Nanobody variants against a bacterial putative pterin-4-alpha-carbinolamine dehydratase

Target sequence: MPPNRLTDEELETLSTRLPEWTSDGTTLSREFRFADFAAAFGFMSEVAEIAESLDHHPDWSNSWNRVAVSLTTHSAGGLTLLDLALAEAMDELAGRVPGGPTPDA

Starting nanobody, numbered sequentially along the chain: EVQLLESGGGEVQPGGSLRLSCAASGFLFHFVKMSWYRQAPGKQREWVSVINWSGDTDYAESVKGRFTISRDNAKNTLYLQMSSLRAEDTAVYYCAKDGIRGGGGILLYWGQGTLVTVKP

Co-folded model of the target and the binder:
């Protein structure tokens, strides 16, 4: 059974729940920037495990220290709770990555 | 590092109840589907129940109506409420989560288990 699209009330909560994401109502977008490639790849690896558990995967790309993400549920033609869950997980994982220029042990 | 620690096992009379807990750490618990499995002496490990990130549940036929899986995302804890216990429920119970193997594929992480014994 395909997941349901977010209701208008749920869409209205996106700016509060996901303040760093941009939405056009059918997609959620964010670019993450890390100290270096190793940090960006580590982030993507952590996200991959969550994506598999949700059975919901992002449209994303990586260039050096940047990860550009676009989320939508194609089968629903728009945003669902799966997109919201994955966006929230990405924000939490990104907040755990050191933000400085040097990784440290 | 992923850690799963089951507790709450013990001895109980037929018809009795027990509540199992699984303390989880090392991953974003609330986004991950969690499962219970069990292994009776001399048998293969078998699936018991699953709960996904949104709270939807499913159960093996042998335990439907008697067992309830639940989660407390604030405490990173998975539960299995067992009632109307029978001798055939005697087993070591494990909580489990999926992971991704290096090189691809799915790997299940398991705890050490907690023993449930239903006395004759």
């Amino acid at each position: 059974m395909p997941p349901n699209r977010l209701t208008d009330e749920e869409l209205e909560t996106l700016s509060t729940r996901l303040p760093e994401w941009t939405s056009d109502g059918t997609t959620l977008s964010r670019e993450f920037r890390f100290a270096d490639f190793a940090a960006a790849f580590g982030f993507m690896s952590e996200v991959a495990e969550i994506a598999e558990s949700l059975d919901h995967h992002p449209d994303w790309s990586n260039s050096w220290n940047r990860v550009a993400v676009s989320l939508t549920t194609h089968s629903a033609g728009g945003l669902t709770l799966l997109d919201l869950a994955l966006a929230e997980a990405m924000d939490e994982l990104a907040g755990r990555v050191p933000g400085g220029p040097t990784p440290d042990a | 590092e992923v850690q799963l620690l089951e507790s709450g096992g013990g001895e109980v009379q037929p018809g009795g109840s027990l509540r199992l807990s699984c303390a989880a750490s090392g991953f974003l618990f609330h986004f991950v589907k969690m499962s219970w499995y069990r292994q009776a002496p001399g048998k293969q490990r078998e699936w018991v129940s699953v709960i996904n990130w949104s709270g939807d549940t499913d159960y093996a036929e042998s335990v439907k109506g008697r067992f309830t899986i639940s989660r407390d995302n604030a405490k990173n804890t998975l539960y299995l409420q067992m009632s109307s216990l029978r001798a055939e429920d005697t087993a070591v119970y494990y909580c489990a989560k999926d992971g991704i193997r290096g090189g691809g594929g799915i790997l299940l992480y398991w705890g050490q288990g907690t023993l449930v014994t239903v006395k004759p």

All structures and binding outcomes here are computed predictions, not measurements.

The first mutant carries Ile106→Leu in the nanobody's CDR3, where isoleucine only grazes target Glu52. The predicted effect on binding is neutral, so the starting design remains the parent, the best design so far. Leu106 makes no lasting contact, and binder Trp53 loses touch with target Leu81. Position 106 seems peripheral.

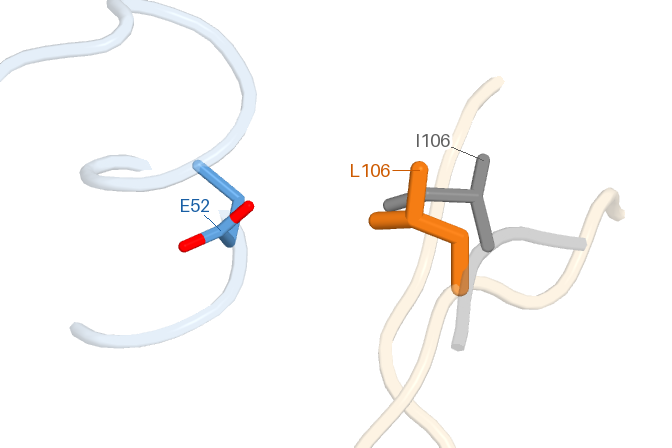
Ile106→Leu near target Glu52, with the old side chain in gray, the new one in orange and the target in blue. These views use one predicted model apiece and draw its polar contacts as dashes; the text counts only contacts that most of the models share.

In Val32→Tyr + Ile100→Leu, the outgoing CDR1 valine brushes target Ile50 and Ser53, while the CDR3 isoleucine rests on target Ala48, Glu49 and Glu52, with a backbone hydrogen bond to Glu49. Predicted binding moves upward, and this mutant becomes the parent. Leu100 keeps the same contacts, while Tyr32 lies against target Glu49, Ile50 and Ser53 and hydrogen-bonds to Glu49. The ring plausibly fills space that valine leaves open, although neither replacement is tested alone.

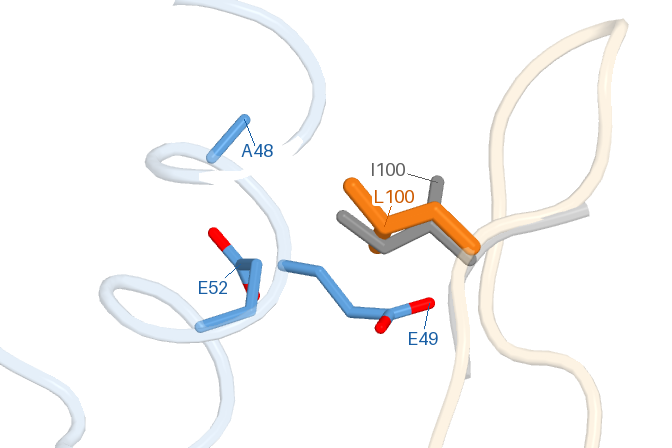
Ile100→Leu beside target Ala48, Glu49 and Glu52.

Tyr32→Ser + Leu100→Ser changes the same two positions, which together cover the target helix from Ala48 to Ser53. Introducing the pair is predicted to lower binding sharply, and the parent is kept. The mutant has no reliable bound structure. Serines are probably too small and polar to cover this surface, but their separate effects are unknown.

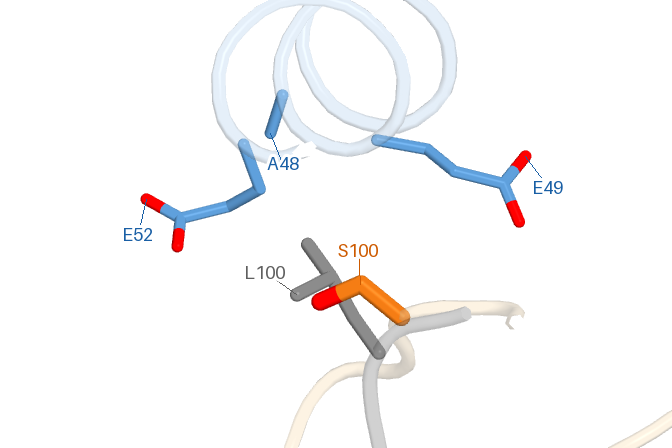
Leu100→Ser with target Ala48, Glu49 and Glu52.

Leu28→Tyr + Asp98→Lys replaces a CDR1 leucine lying against target Glu92, Leu93 and Arg96, and a CDR3 aspartate that skims target Glu49. The modelled effect is detrimental, and both are dropped. Tyr28 keeps target Leu93 and Arg96 and hydrogen-bonds to the latter, but loses Glu92. Lys98 forms no salt bridge with target Glu49, despite the complementary charge. Either replacement could be responsible.

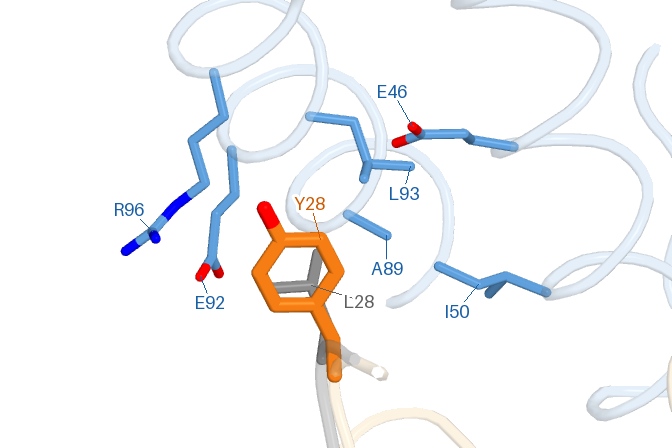
Leu28→Tyr among target Glu46, Ile50, Ala89, Glu92, Leu93 and Arg96.

Phe31→Met alters a CDR1 residue that spans two target helices, touching Ile50 on one and Ala85, Glu88 and Ala89 on the other. The predicted direction for binding is downward, so Phe31 stays. Methionine reaches target Leu54 but gives up Glu88, and binder Leu28 loses target Arg96. A flat, rigid ring probably fills this largely nonpolar site better than a flexible chain.

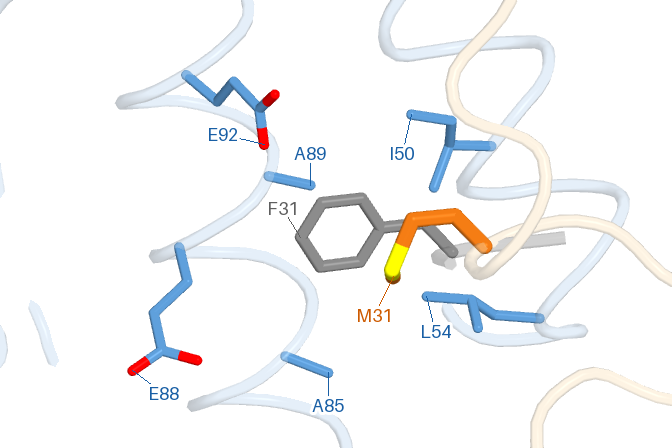
Phe31→Met with target Ile50, Leu54, Ala85, Glu88, Ala89 and Glu92.

Leu28→Phe + Leu100→Gly exchanges one leucine on target Glu92, Leu93 and Arg96 and another on target Ala48, Glu49 and Glu52. These replacements are expected to lower binding greatly, and neither is kept. The nanobody cannot be placed on the target with confidence. Glycine removes side-chain packing and may loosen CDR3, though the bulkier Phe28 could also contribute.

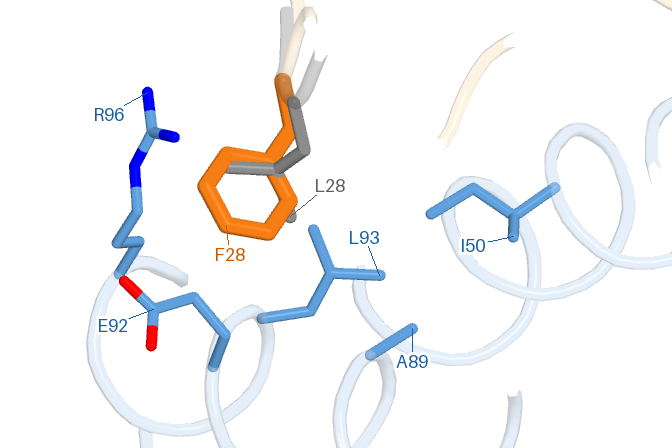
Leu28→Phe near target Ile50, Ala89, Glu92, Leu93 and Arg96.

Phe31→Tyr adds a hydroxyl to the ring that sits on target Ile50, Ala85, Glu88 and Ala89. Its computed effect on binding is neutral, leaving the parent unchanged. Tyr31 holds all of those contacts except Glu88, which supports the idea that the ring is what matters here.

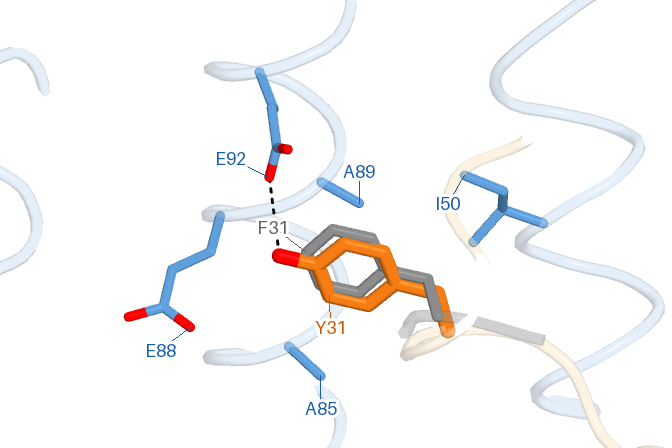
Phe31→Tyr with target Ile50, Ala85, Glu88, Ala89 and Glu92.

His30→Arg changes a CDR1 residue that has no consistent contact with the target. Predicted binding goes up, and Arg30 joins the parent. The arginine forms a salt bridge with target Glu92. Its length and positive charge probably let it engage an acidic side chain that the shorter, mostly neutral histidine does not.

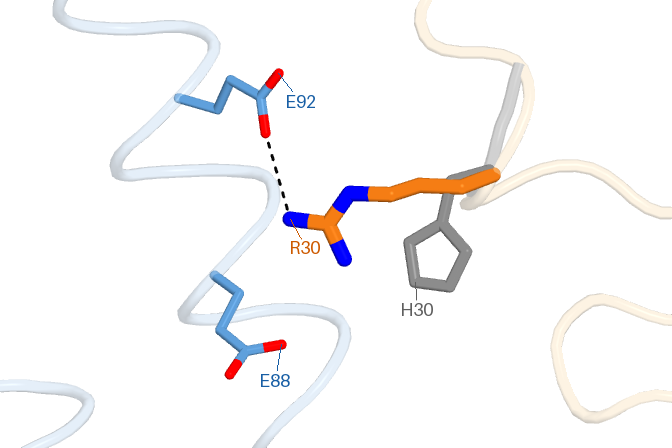
His30→Arg beside target Glu88 and Glu92.

Arg30→Leu then replaces the residue paired with target Glu92. Introducing leucine is predicted to lower binding, so arginine is retained. Leu30 finds no stable partner on the target, which suggests that this position contributes through charge and reach.

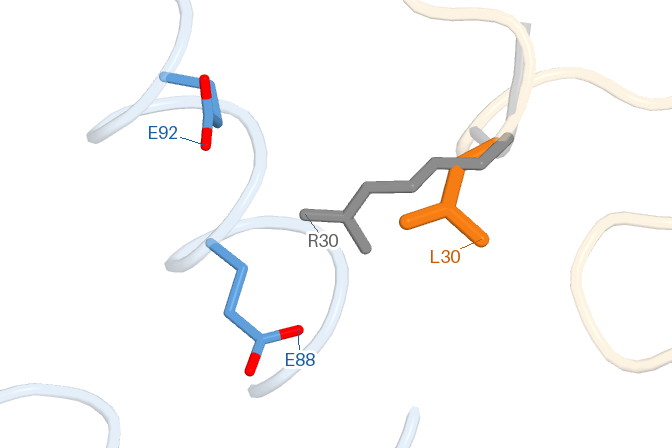
Arg30→Leu beside target Glu88 and Glu92.

Tyr32→Arg exchanges the ring that covers target Glu49, Ile50 and Ser53 and hydrogen-bonds to Glu49. The predicted effect is strongly detrimental, and the parent stands. Arg32 still touches target Glu49 and Ile50, and it makes a salt bridge to Glu49 and a hydrogen bond to Ser53. These contacts do not explain so large a loss. Possibly the new polar pairings cannot repay the cost of burying a flexible, charged group in place of a ring.

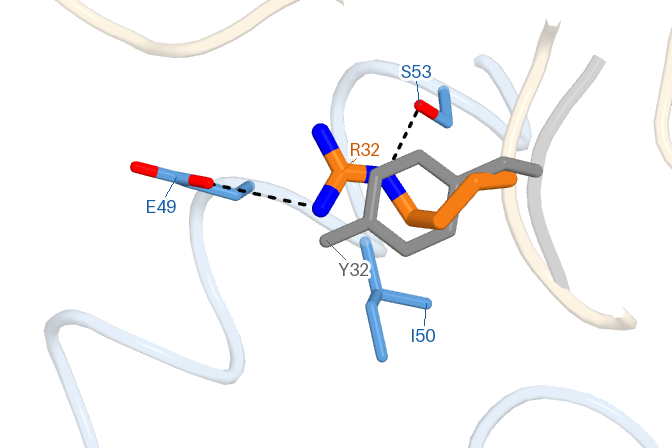
Tyr32→Arg with target Glu49, Ile50 and Ser53.

In Leu28→Asp + Tyr32→Asn, the parent's leucine contacts target Ile50, Glu92, Leu93 and Arg96, and its tyrosine contacts target Glu49, Ile50 and Ser53. Modelled binding heads steeply downward, and the pair is discarded. No dependable bound arrangement emerges. Both replacements remove nonpolar surface, and Asp28 might also be repelled by target Glu92.

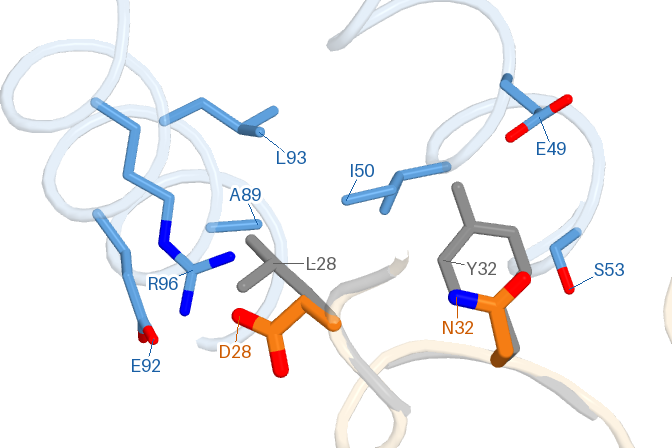
Leu28→Asp + Tyr32→Asn laid onto the parent's pose, with target Glu49, Ile50, Ser53, Ala89, Glu92, Leu93 and Arg96.

Phe31→Tyr recurs, now in the parent carrying Arg30, where phenylalanine still rests on target Ile50, Ala85, Glu88 and Ala89. The replacement is expected to leave binding intact, and the parent keeps Phe31. Tyr31 retains those contacts and also touches and hydrogen-bonds to target Glu92. That bond may do little more than substitute for bonds to water.

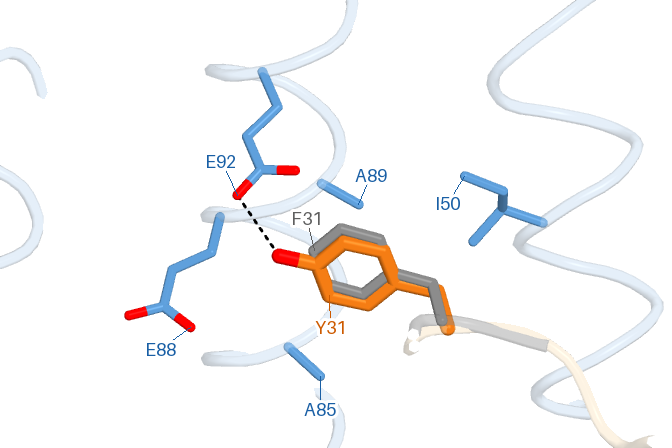
Phe31→Tyr among target Ile50, Ala85, Glu88, Ala89 and Glu92.

Asp98→Glu lengthens a CDR3 side chain that has only glancing contact with target Glu49 and Ser53. The predicted effect on binding is favorable, and Glu98 is carried forward. It merely grazes target Glu49, so direct contacts do not account for the gain. An influence on loop shape is one possibility.

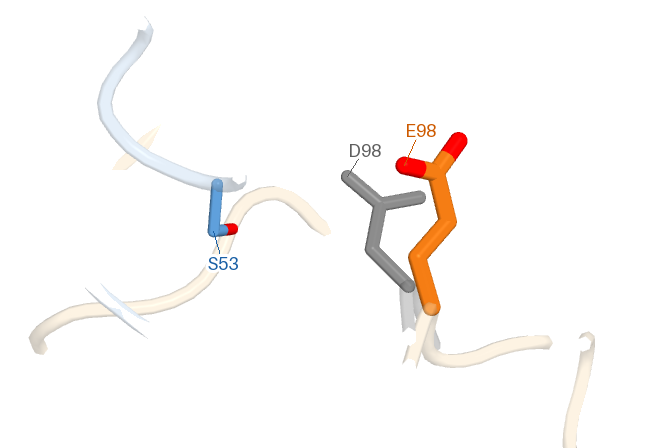
Asp98→Glu near target Ser53.

Leu28→Ile + Tyr32→Asn replaces a leucine that now leans on target Leu93 and Arg96, along with the tyrosine on target Glu49, Ile50 and Ser53. Computed binding falls a long way, and the parent is unchanged. Ile28 keeps leucine's contacts and adds target Glu92, whereas Asn32 loses target Glu49 and scarcely reaches Ile50 and Ser53. This points toward the missing ring, though the mutant does not isolate it.

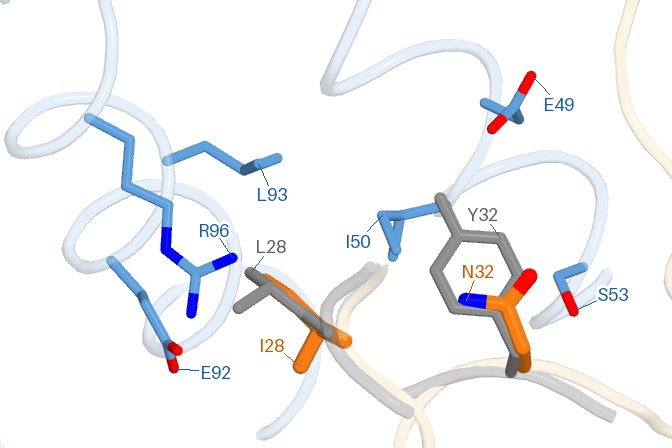
Leu28→Ile + Tyr32→Asn with target Glu49, Ile50, Ser53, Glu92, Leu93 and Arg96.

In Arg30→Lys + Lys33→Gln, the parent's arginine forms salt bridges with target Glu88 and Glu92, and its lysine has a backbone hydrogen bond to target Ser53. Introducing both is predicted to lower binding, so neither is adopted. Lys30 pairs only with target Glu92, Gln33 preserves the backbone bond, and binder Leu28 picks up target Ile50. Arginine's broad charged group may span the glutamates better, but the loss of charge at position 33 could matter too.

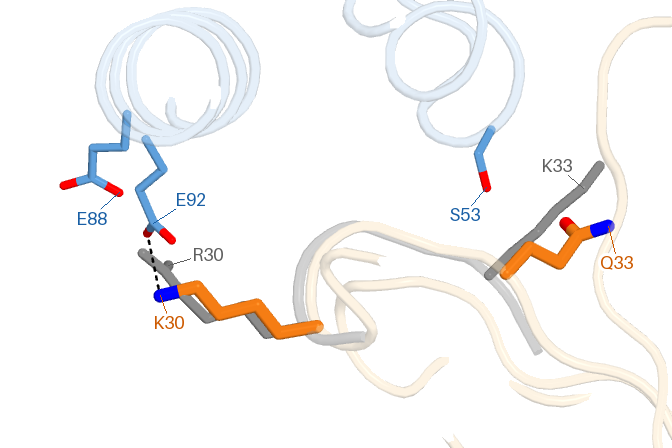
Arg30→Lys + Lys33→Gln with target Ser53, Glu88 and Glu92.

Tyr32→Gln puts an amide in place of the ring that lies on target Glu49, Ile50 and Ser53. The modelled effect is detrimental, and Tyr32 stays. Gln32 hydrogen-bonds to target Ser53 but loses the packing and the bond to Glu49, while binder Leu28 gains target Ile50. As with arginine here, a polar contact seems a poor substitute for the ring.

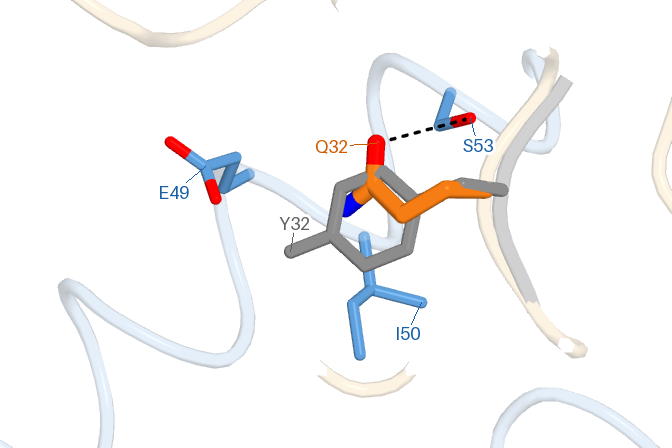
Tyr32→Gln beside target Glu49, Ile50 and Ser53.

The best design of the series carries His30→Arg + Val32→Tyr + Asp98→Glu + Ile100→Leu. It is predicted to bind far better than the starting nanobody, with moderate confidence in the modelled interface.

Its sequence: EVQLLESGGGEVQPGGSLRLSCAASGFLFRFYKMSWYRQAPGKQREWVSVINWSGDTDYAESVKGRFTISRDNAKNTLYLQMSSLRAEDTAVYYCAKEGLRGGGGILLYWGQGTLVTVKP

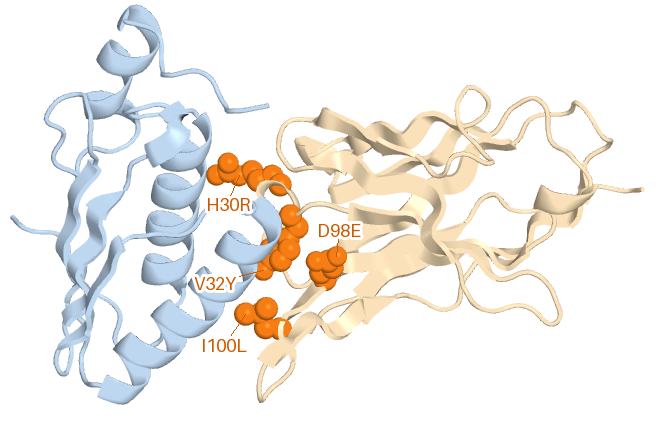
The whole final complex, with the target in pale blue, the nanobody in pale orange and the side chains that differ from the start as orange spheres.

The predictions favor a binder that covers the target's helical surface around Ile50, Ala85 and Ala89 with aromatic rings and meets the nearby glutamates with positive charges. On the binder, position 32 does best with tyrosine, position 31 with phenylalanine or tyrosine, and position 30 with arginine facing target Glu88 and Glu92. Leucine serves at binder positions 28 and 100, though neither is varied alone, and glutamate is preferred to aspartate at 98 for unclear reasons. The rest of the modelled interface comes from binder Trp53 on target Leu54, Leu81, Leu82 and Ala85, binder Lys97 paired with target Glu49, and the backbone hydrogen bond between binder Lys33 and target Ser53.

The predictions argue against giving up the ring at binder position 31 or 32, even for a new salt bridge or hydrogen bond, and against removing the charge at 30. Mutants that include serine or glycine at 100, or aspartate at 28, also fare poorly in the models, although each carries a second replacement.